Target, a LuxR family transcriptional regulator from Spirosoma (possibly a single domain of it): MMQLPARLPVDGQYMTPRESEIVWLYAQGLSATQIAERLNVSSKTINRHCENIRARFGLRGYHALLQFALKIRPELEKWVNSPIKMGKLAY

Starting nanobody: QVQLQESGGGLVQPGGSLRLSCAASGFTSIIYGMRWYRQAPGEEREFVAFIRIGDGSTNYADSVKGRFTISRDNGKNTLYLQMNSLKPEDTAVYFCVARTFADGDSWGQGTQVTVSS

Backbone model:
Amino acid sequence: MMQLPARLPVDGQYMTPRESEIVWLYAQGLSATQIAERLNVSSKTINRHCENIRARFGLRGYHALLQFALKIRPELEKWVNSPIKMGKLAY
Amino acid sequence: QVQLQESGGGLVQPGGSLRLSCAASGFTSIIYGMRWYRQAPGEEREFVAFIRIGDGSTNYADSVKGRFTISRDNGKNTLYLQMNSLKPEDTAVYFCVARTFADGDSWGQGTQVTVSS
């Protein structure tokens, strides 16, 4: 069974799985409200994650976050589409 | 946790067709990748088909290419496998697999497909 890395390395920092989800959904064109609905959390929770991402990566404003999301989208797509590794399981 | 339910398996004669479905449910995050695997008795699970999220392209094991078609439902987390020109060698339990950032790869319970005269 393939497991996700606990954190995705980006520009010498790491993203959590929830941060990767949020960045992925921004890259798909969803608003913070739409992301909150999709992930079944409050918009305030999404905004807090976005503030943490922006602070960690030195991003200022919504447009910088969107540009960041588009920049890392290929790496996220690579993981999403990667093969399932079967070598850890007896079947 | 993502929960997966396969359906559509059964007994069919060689040359027949079946359509498998996999419905995903649960309270977990968005499902980003879905695939079909199968396992014949006494064998390891083997890849059958997958559909890429980005460009929607598909990939198939050589043994099923041209006979099986993977597809997804718009607006639903449902995966399909159309199986045509079935052969006895296609007899297996068929599993769908869903990928999320939070849970990694989650497997369904499987649906039996038996191709026999």

The site spans a helical surface of the target around E21, W24 and R38, and a stretch from W79 to M86 that runs from a helix into a loop. The nanobody meets the helical surface through CDR1 and CDR3, and the stretch through all its CDRs and the framework residues Y37, R45 and W107. Numbering is sequential along each chain, and every replacement is in the nanobody. All structures and binding effects here are predictions, not experimental results.

The first design is R35Q/R52K/D103E. R35 in CDR1 hydrogen-bonds to the backbone of target S82 and rests on I84, R52 in CDR2 grazes target N81, and D103 in CDR3 has no lasting contact. Predicted affinity decreases, and the starting nanobody is kept. The variant has no reliable binding pose, so contacts cannot show which replacement is responsible.

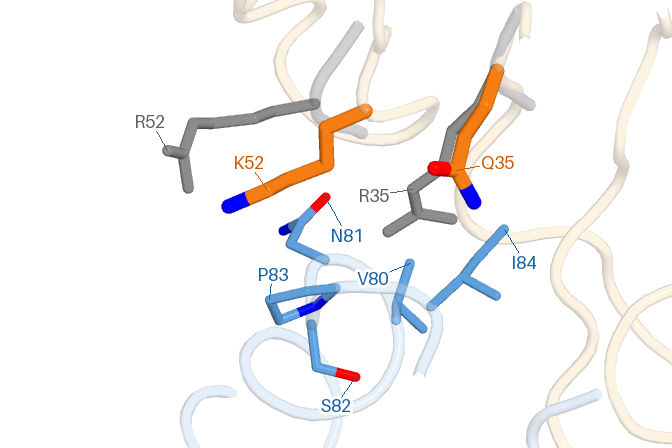
R35Q and R52K overlaid on the earlier pose near target V80 to I84, with old side chains gray, new ones orange and target residues blue. The close-ups each come from a single predicted structure, whose polar contacts are dashed; the text goes by what most predictions agree on, which may be fewer bonds.

R52K/I53D/R99F is also made from the start. R52 only brushes target N81, while I53 packs against target V80 and bonds to N81 through its backbone. R99 in CDR3 lies on target W79 and V80 and hydrogen-bonds to their backbones and to S82. The combination is computed to be favorable and becomes the best design so far. The pose shifts: K52 forms a salt bridge with target E77, D53 keeps the backbone bond, and F99 packs on target L4, W79 and V80. Nanobody Y32 takes over from S29 in bonding to target E21, and R35 lets go of the target loop. An aromatic ring plausibly suits the nonpolar patch under position 99, though the credit cannot be divided.

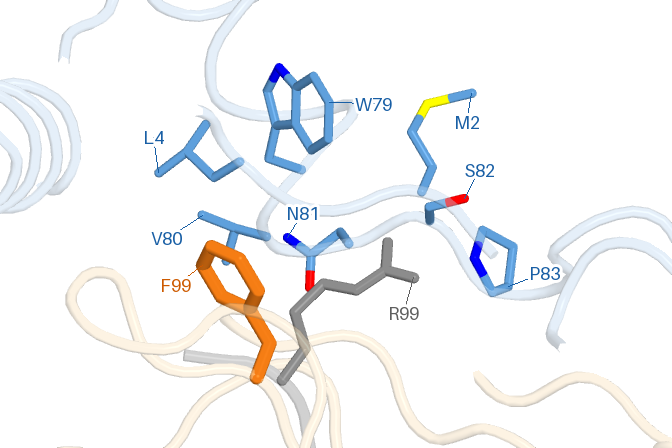
R99F with target L4, W79, V80 and their neighbors.

D103E/D105N alters CDR3, where D103 grazes target Q3 and D105 now forms a salt bridge with target K85. Predicted affinity increases, and both replacements are carried forward. E103 makes only glancing contacts, and N105 trades the salt bridge for packing on target I84. Nanobody R35 gains hydrogen bonds to the backbone of target V80 and S82, and Y37 to that of I84. Closer pairing with this backbone may outweigh a salt bridge, which is often worth little when exposed to water.

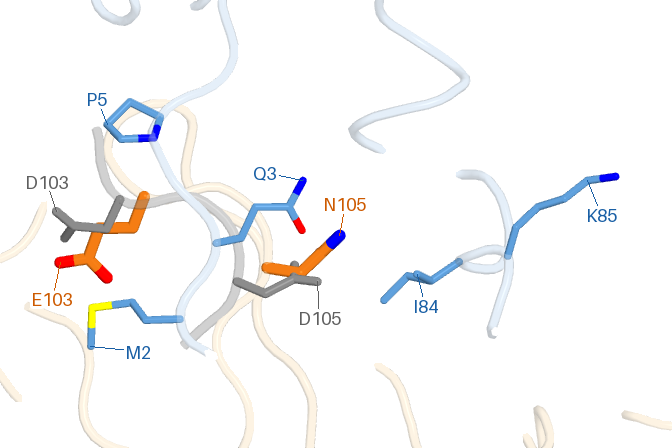
D105N and D103E with target Q3, P5, I84 and K85.

G33R adds a long side chain in CDR1, where the glycine makes only slight contact with target V80. It is expected to hurt and is dropped. R33 packs on V80 and hydrogen-bonds to target N81, but nanobody F47 loses target P83, and F50 and K52 lose their packing on N81. The arginine seems to make its contacts at its neighbors' expense.

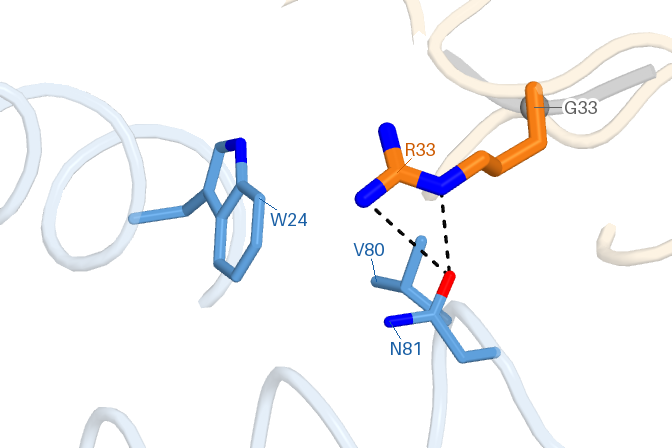
G33R with target W24, V80 and N81.

I30L rearranges the branching of a CDR1 side chain that skims target E21, R38 and L39. Predicted affinity is essentially unchanged, so I30 stays. L30 packs on target L25, R38 and L39, and nanobody Y32 picks up target V80, while F47 and F50 lose contacts with the target loop. The gains and losses may simply cancel.

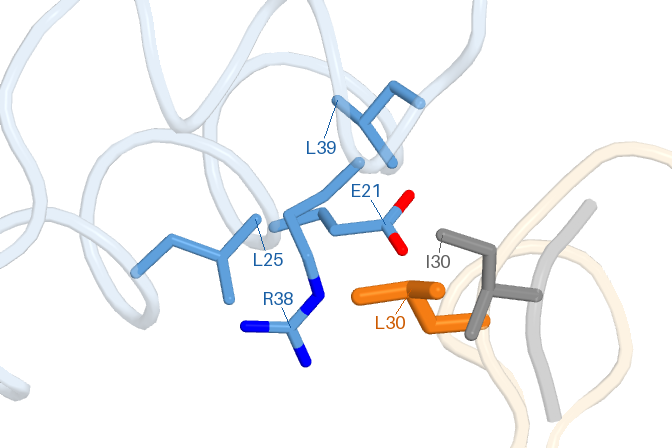
I30L with target E21, L25, R38 and L39.

Y32W enlarges a CDR1 ring that hydrogen-bonds to target E21 and lies against E21, W24 and L25. Predicted affinity decreases sharply, and the tyrosine is retained. W32 keeps those contacts and adds target V80, but nanobody D53 loses its hydrogen bonds to target W24 and N81. The larger ring probably pushes CDR2 out of place, at a cost the added packing does not repay.

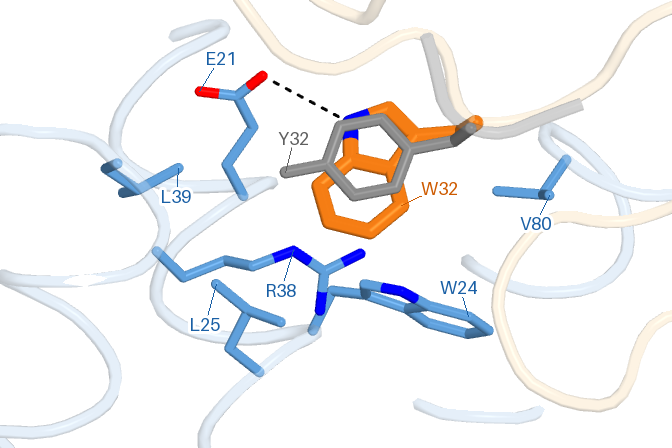
Y32W with target E21, W24, L25 and V80.

I30R puts a positive charge where the isoleucine lightly contacts target E21, R38 and L39. This is computed to be unfavorable and is not kept. R30 ends up close to target R38, and nanobody F47 loses target P83. Repulsion between the arginines is the likely cause, consistent with neutral leucine being tolerated here.

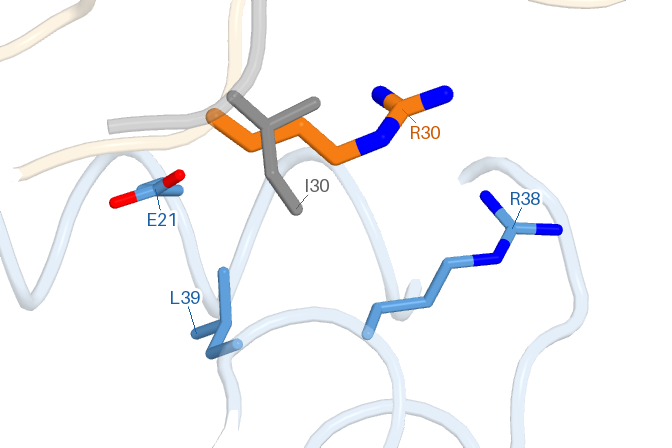
I30R with target E21, R38 and L39.

D53N removes a charge from CDR2. In the best design so far, D53 forms a salt bridge with target R38, a hydrogen bond to W24 and a backbone bond to N81. The replacement is expected to hurt, so D53 remains. N53 holds no stable contact with the target. Because the two side chains are nearly the same shape, the negative charge is probably what anchors this position.

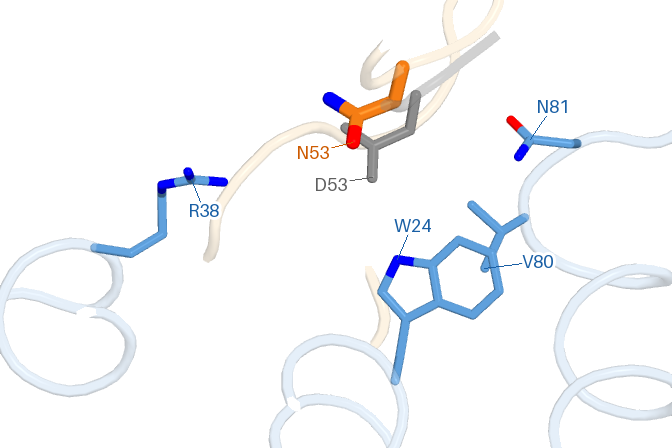
D53N with target W24, R38, V80 and N81.

F50I swaps a CDR2 ring that rests on target N81 and P83 for a smaller, branched side chain. Predicted affinity increases, making this the best design so far. I50 still packs on N81 but no longer on P83. The contacts do not explain the gain, although less bulk may let the target loop settle more comfortably.

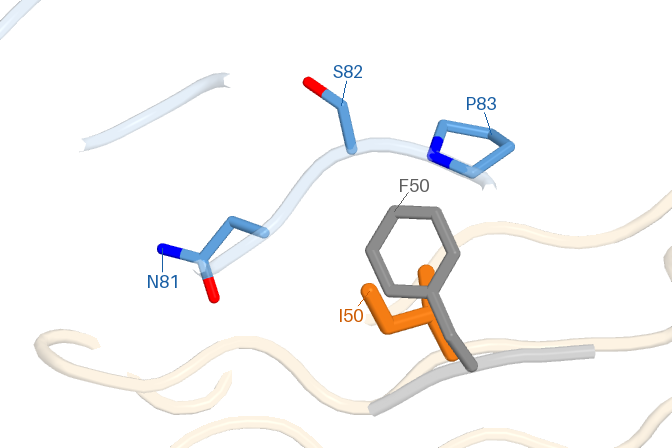
F50I with target N81, S82 and P83.

G54S/F101L changes CDR2 and CDR3 together. G54 just reaches target Q28, whereas F101 packs broadly on target A6, S20, E21, W24 and V80. The pair is computed to be strongly unfavorable and is discarded. No dependable pose is found. Leucine may cover the helical surface less well than a flat ring, but the serine could also be responsible.

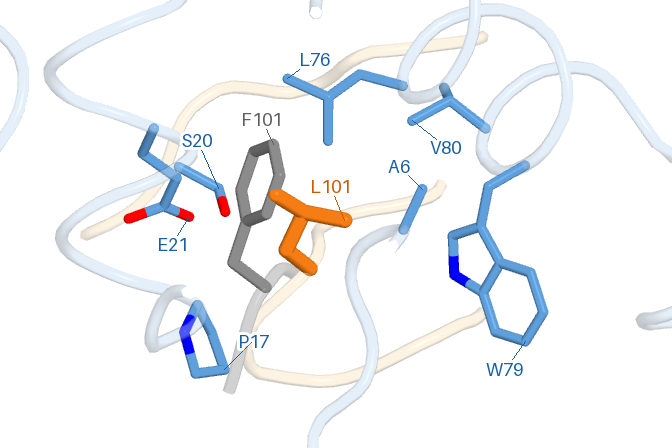
F101L with target A6, S20, E21, V80 and nearby residues.

In G33E/F101Y/N105L, the old residues are a glycine grazing target V80, the phenylalanine on the helical surface, and an asparagine resting on target I84. Predicted affinity decreases steeply, and none of the replacements is kept. The binding pose becomes uncertain. Crowding at 33 would fit the G33R result, but the added hydroxyl at 101 and the leucine at 105 cannot be ruled out.

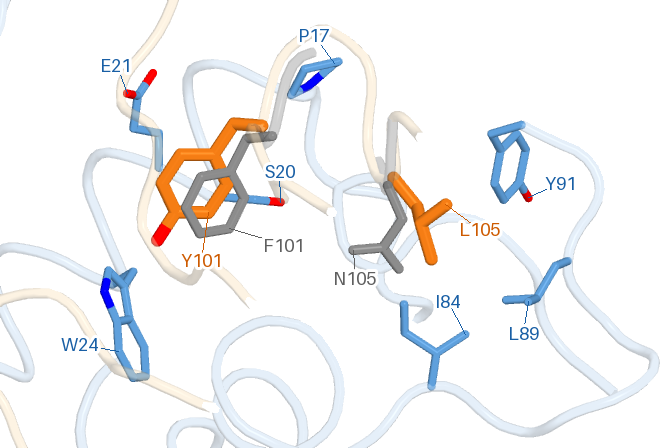
F101Y and N105L overlaid on the earlier pose, with target S20, E21, W24 and I84.

R35Y replaces an arginine that now hydrogen-bonds to the backbone of target W79, V80 and S82 and packs on I84. It is expected to hurt, so the best design so far stands. Y35 keeps only the S82 bond and packs on target P83, while nanobody Y37 moves from target M86 to P83. A rigid ring may be too bulky here, disturbing how the loop lies on the framework.

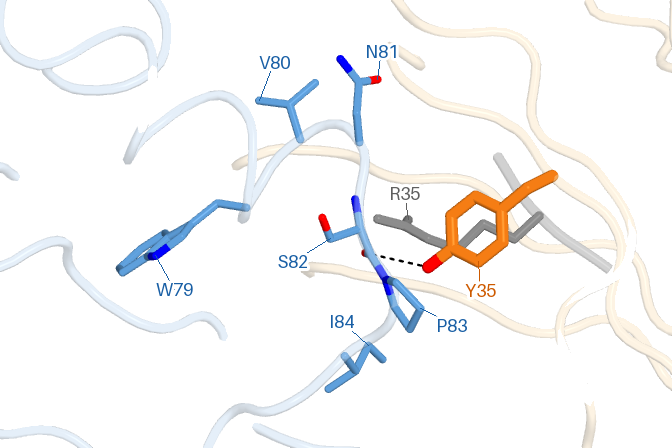
R35Y with target W79 to I84.

G54Q/F101K replaces the glycine beside target Q28 and the ring that covers target S20, E21, W24 and V80. The computed effect is very unfavorable, and both are dropped. The variant cannot be placed on the target with confidence. Lysine could in principle pair with E21, but it gives up the aromatic surface, and its effect cannot be separated from that of the glutamine.

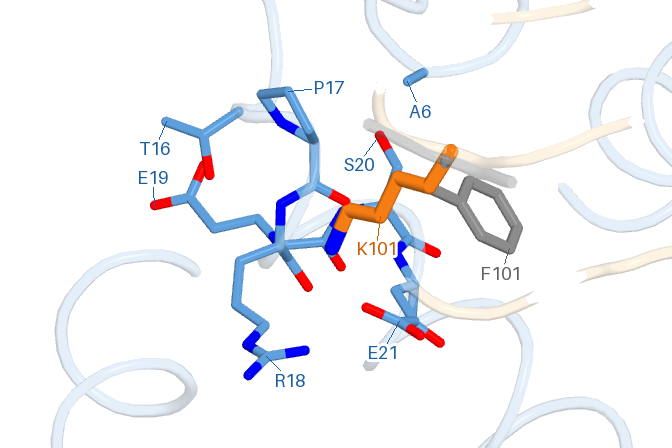
F101K overlaid on the earlier pose, with target A6 and T16 to E21.

R35Q on its own shortens and neutralizes the side chain that bonds to the backbone of target W79, V80 and S82 and touches I84. It is expected to help and is carried forward. Q35 retains just the S82 bond, and nanobody F99 packs on target L4. Tyrosine kept that bond too, so the advantage probably lies in a compact amide that fits without crowding or burying a charge. The first design also contained R35Q, which shows how companions and background can mask a replacement's effect.

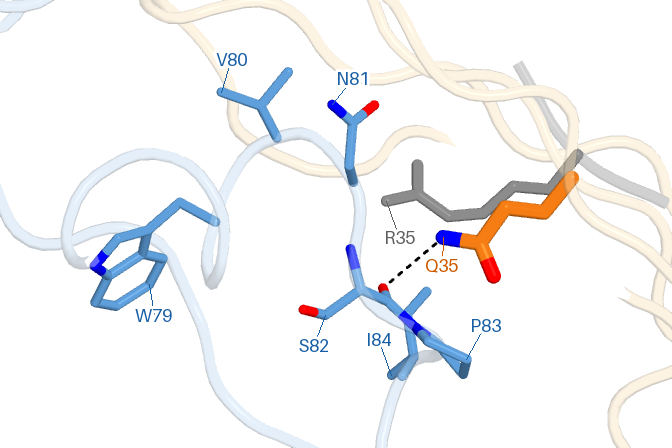
R35Q with target W79 to I84.

I50L/F101S/G104F comes next. I50 lies against target N81 and S82, F101 against target S20, E21, W24 and V80, and G104 in CDR3 brushes target L4. Predicted affinity decreases greatly, and the design is set aside. There is no trustworthy pose to inspect. Serine would leave the surface under the ring largely uncovered, though new bulk at 104 or the altered branching at 50 may contribute.

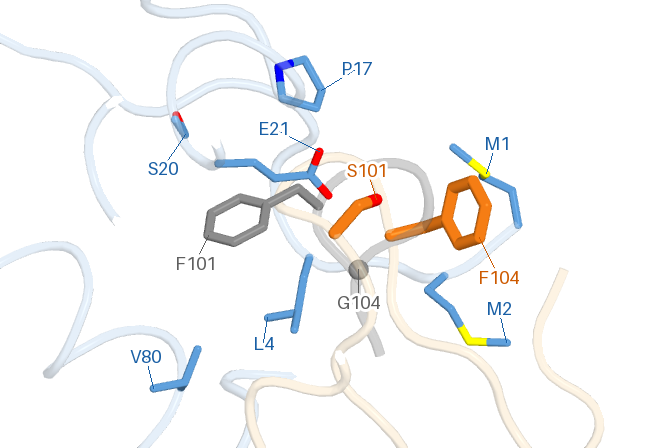
F101S and G104F with target L4, S20, E21 and V80.

Q35R/I50F/K52R restores the starting residues at these positions. Q35 bonds to the backbone of target S82, I50 packs on N81 and S82, and K52 packs on N81. The reversal is expected to hurt badly and is not adopted. R35 keeps the S82 bond and F50 touches only N81. R52 forms a salt bridge with target E77 but also approaches the like-charged target R73. Undoing two favorable replacements probably explains some of the loss, and that repulsion may add to it.

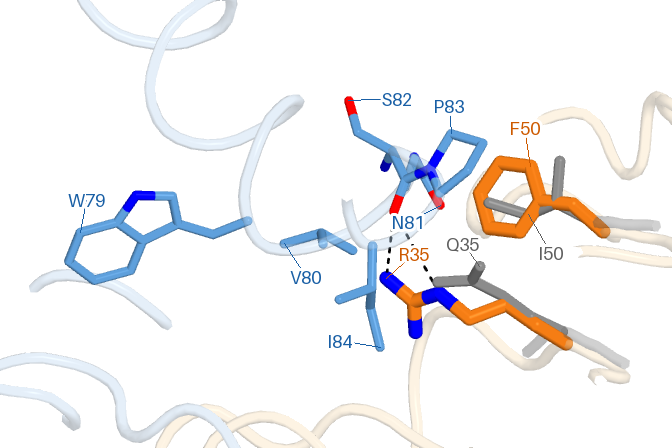
Q35R and I50F with target W79 to I84.

G54K changes only the CDR2 glycine that skims target Q28. It is computed to be highly unfavorable, and G54 stays. K54 packs on Q28 with no evident loss elsewhere, so the contacts leave the result unexplained. The loop may need glycine's backbone freedom, which would also fit the designs containing G54S and G54Q and weakens the case against their replacements at 101.

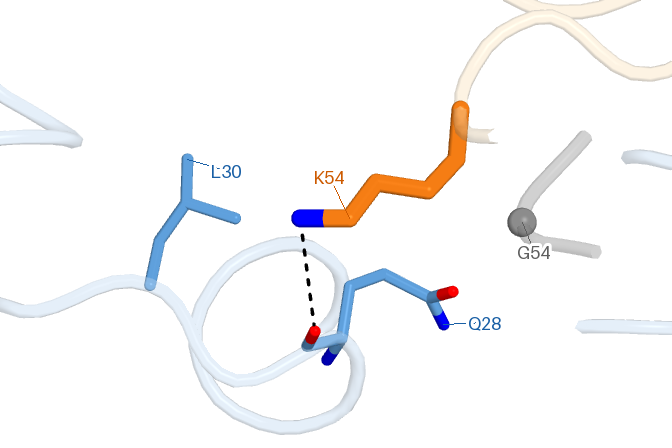
G54K with target Q28 and L30.

The best design overall carries R35Q/F50I/R52K/I53D/R99F/D103E/D105N. Its interface is modelled with confidence, and its predicted affinity is far higher than that of the start.

Final nanobody: QVQLQESGGGLVQPGGSLRLSCAASGFTSIIYGMQWYRQAPGEEREFVAIIKDGDGSTNYADSVKGRFTISRDNGKNTLYLQMNSLKPEDTAVYFCVAFTFAEGNSWGQGTQVTVSS

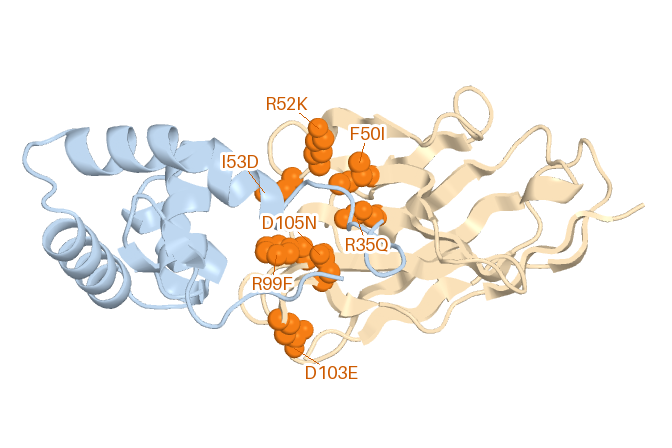
The final complex, with the target pale blue, the nanobody pale orange and side chains that differ from the start as orange spheres.

On the target's helical surface, the predictions favor tyrosine at nanobody position 32, bonded to target E21, and a negative charge at 53, near target W24 and R38. Phenylalanine at 99 covers target L4, W79 and V80, and phenylalanine at 101 covers S20, E21, W24 and V80. Neither ring is tested in isolation, but every design that replaces F101 loses a reliable pose.

Along the target loop, they favor modest side chains: glutamine at 35 to bond to the S82 backbone, and isoleucine at 50 against N81 and S82. K52 beside target N81 and N105 on target I84 belong to favorable combinations. Nanobody Y37, E44, R45, F47 and W107, never varied, hold the target from P83 to K88.

The predictions argue against positive charge at 30, where isoleucine or leucine serves, against larger rings at 32, against aromatic bulk at 35 and 50, and against giving up the glycines at 33 and 54. On this target, added contacts are repeatedly computed to be worth less than a fit that leaves neighboring residues in place.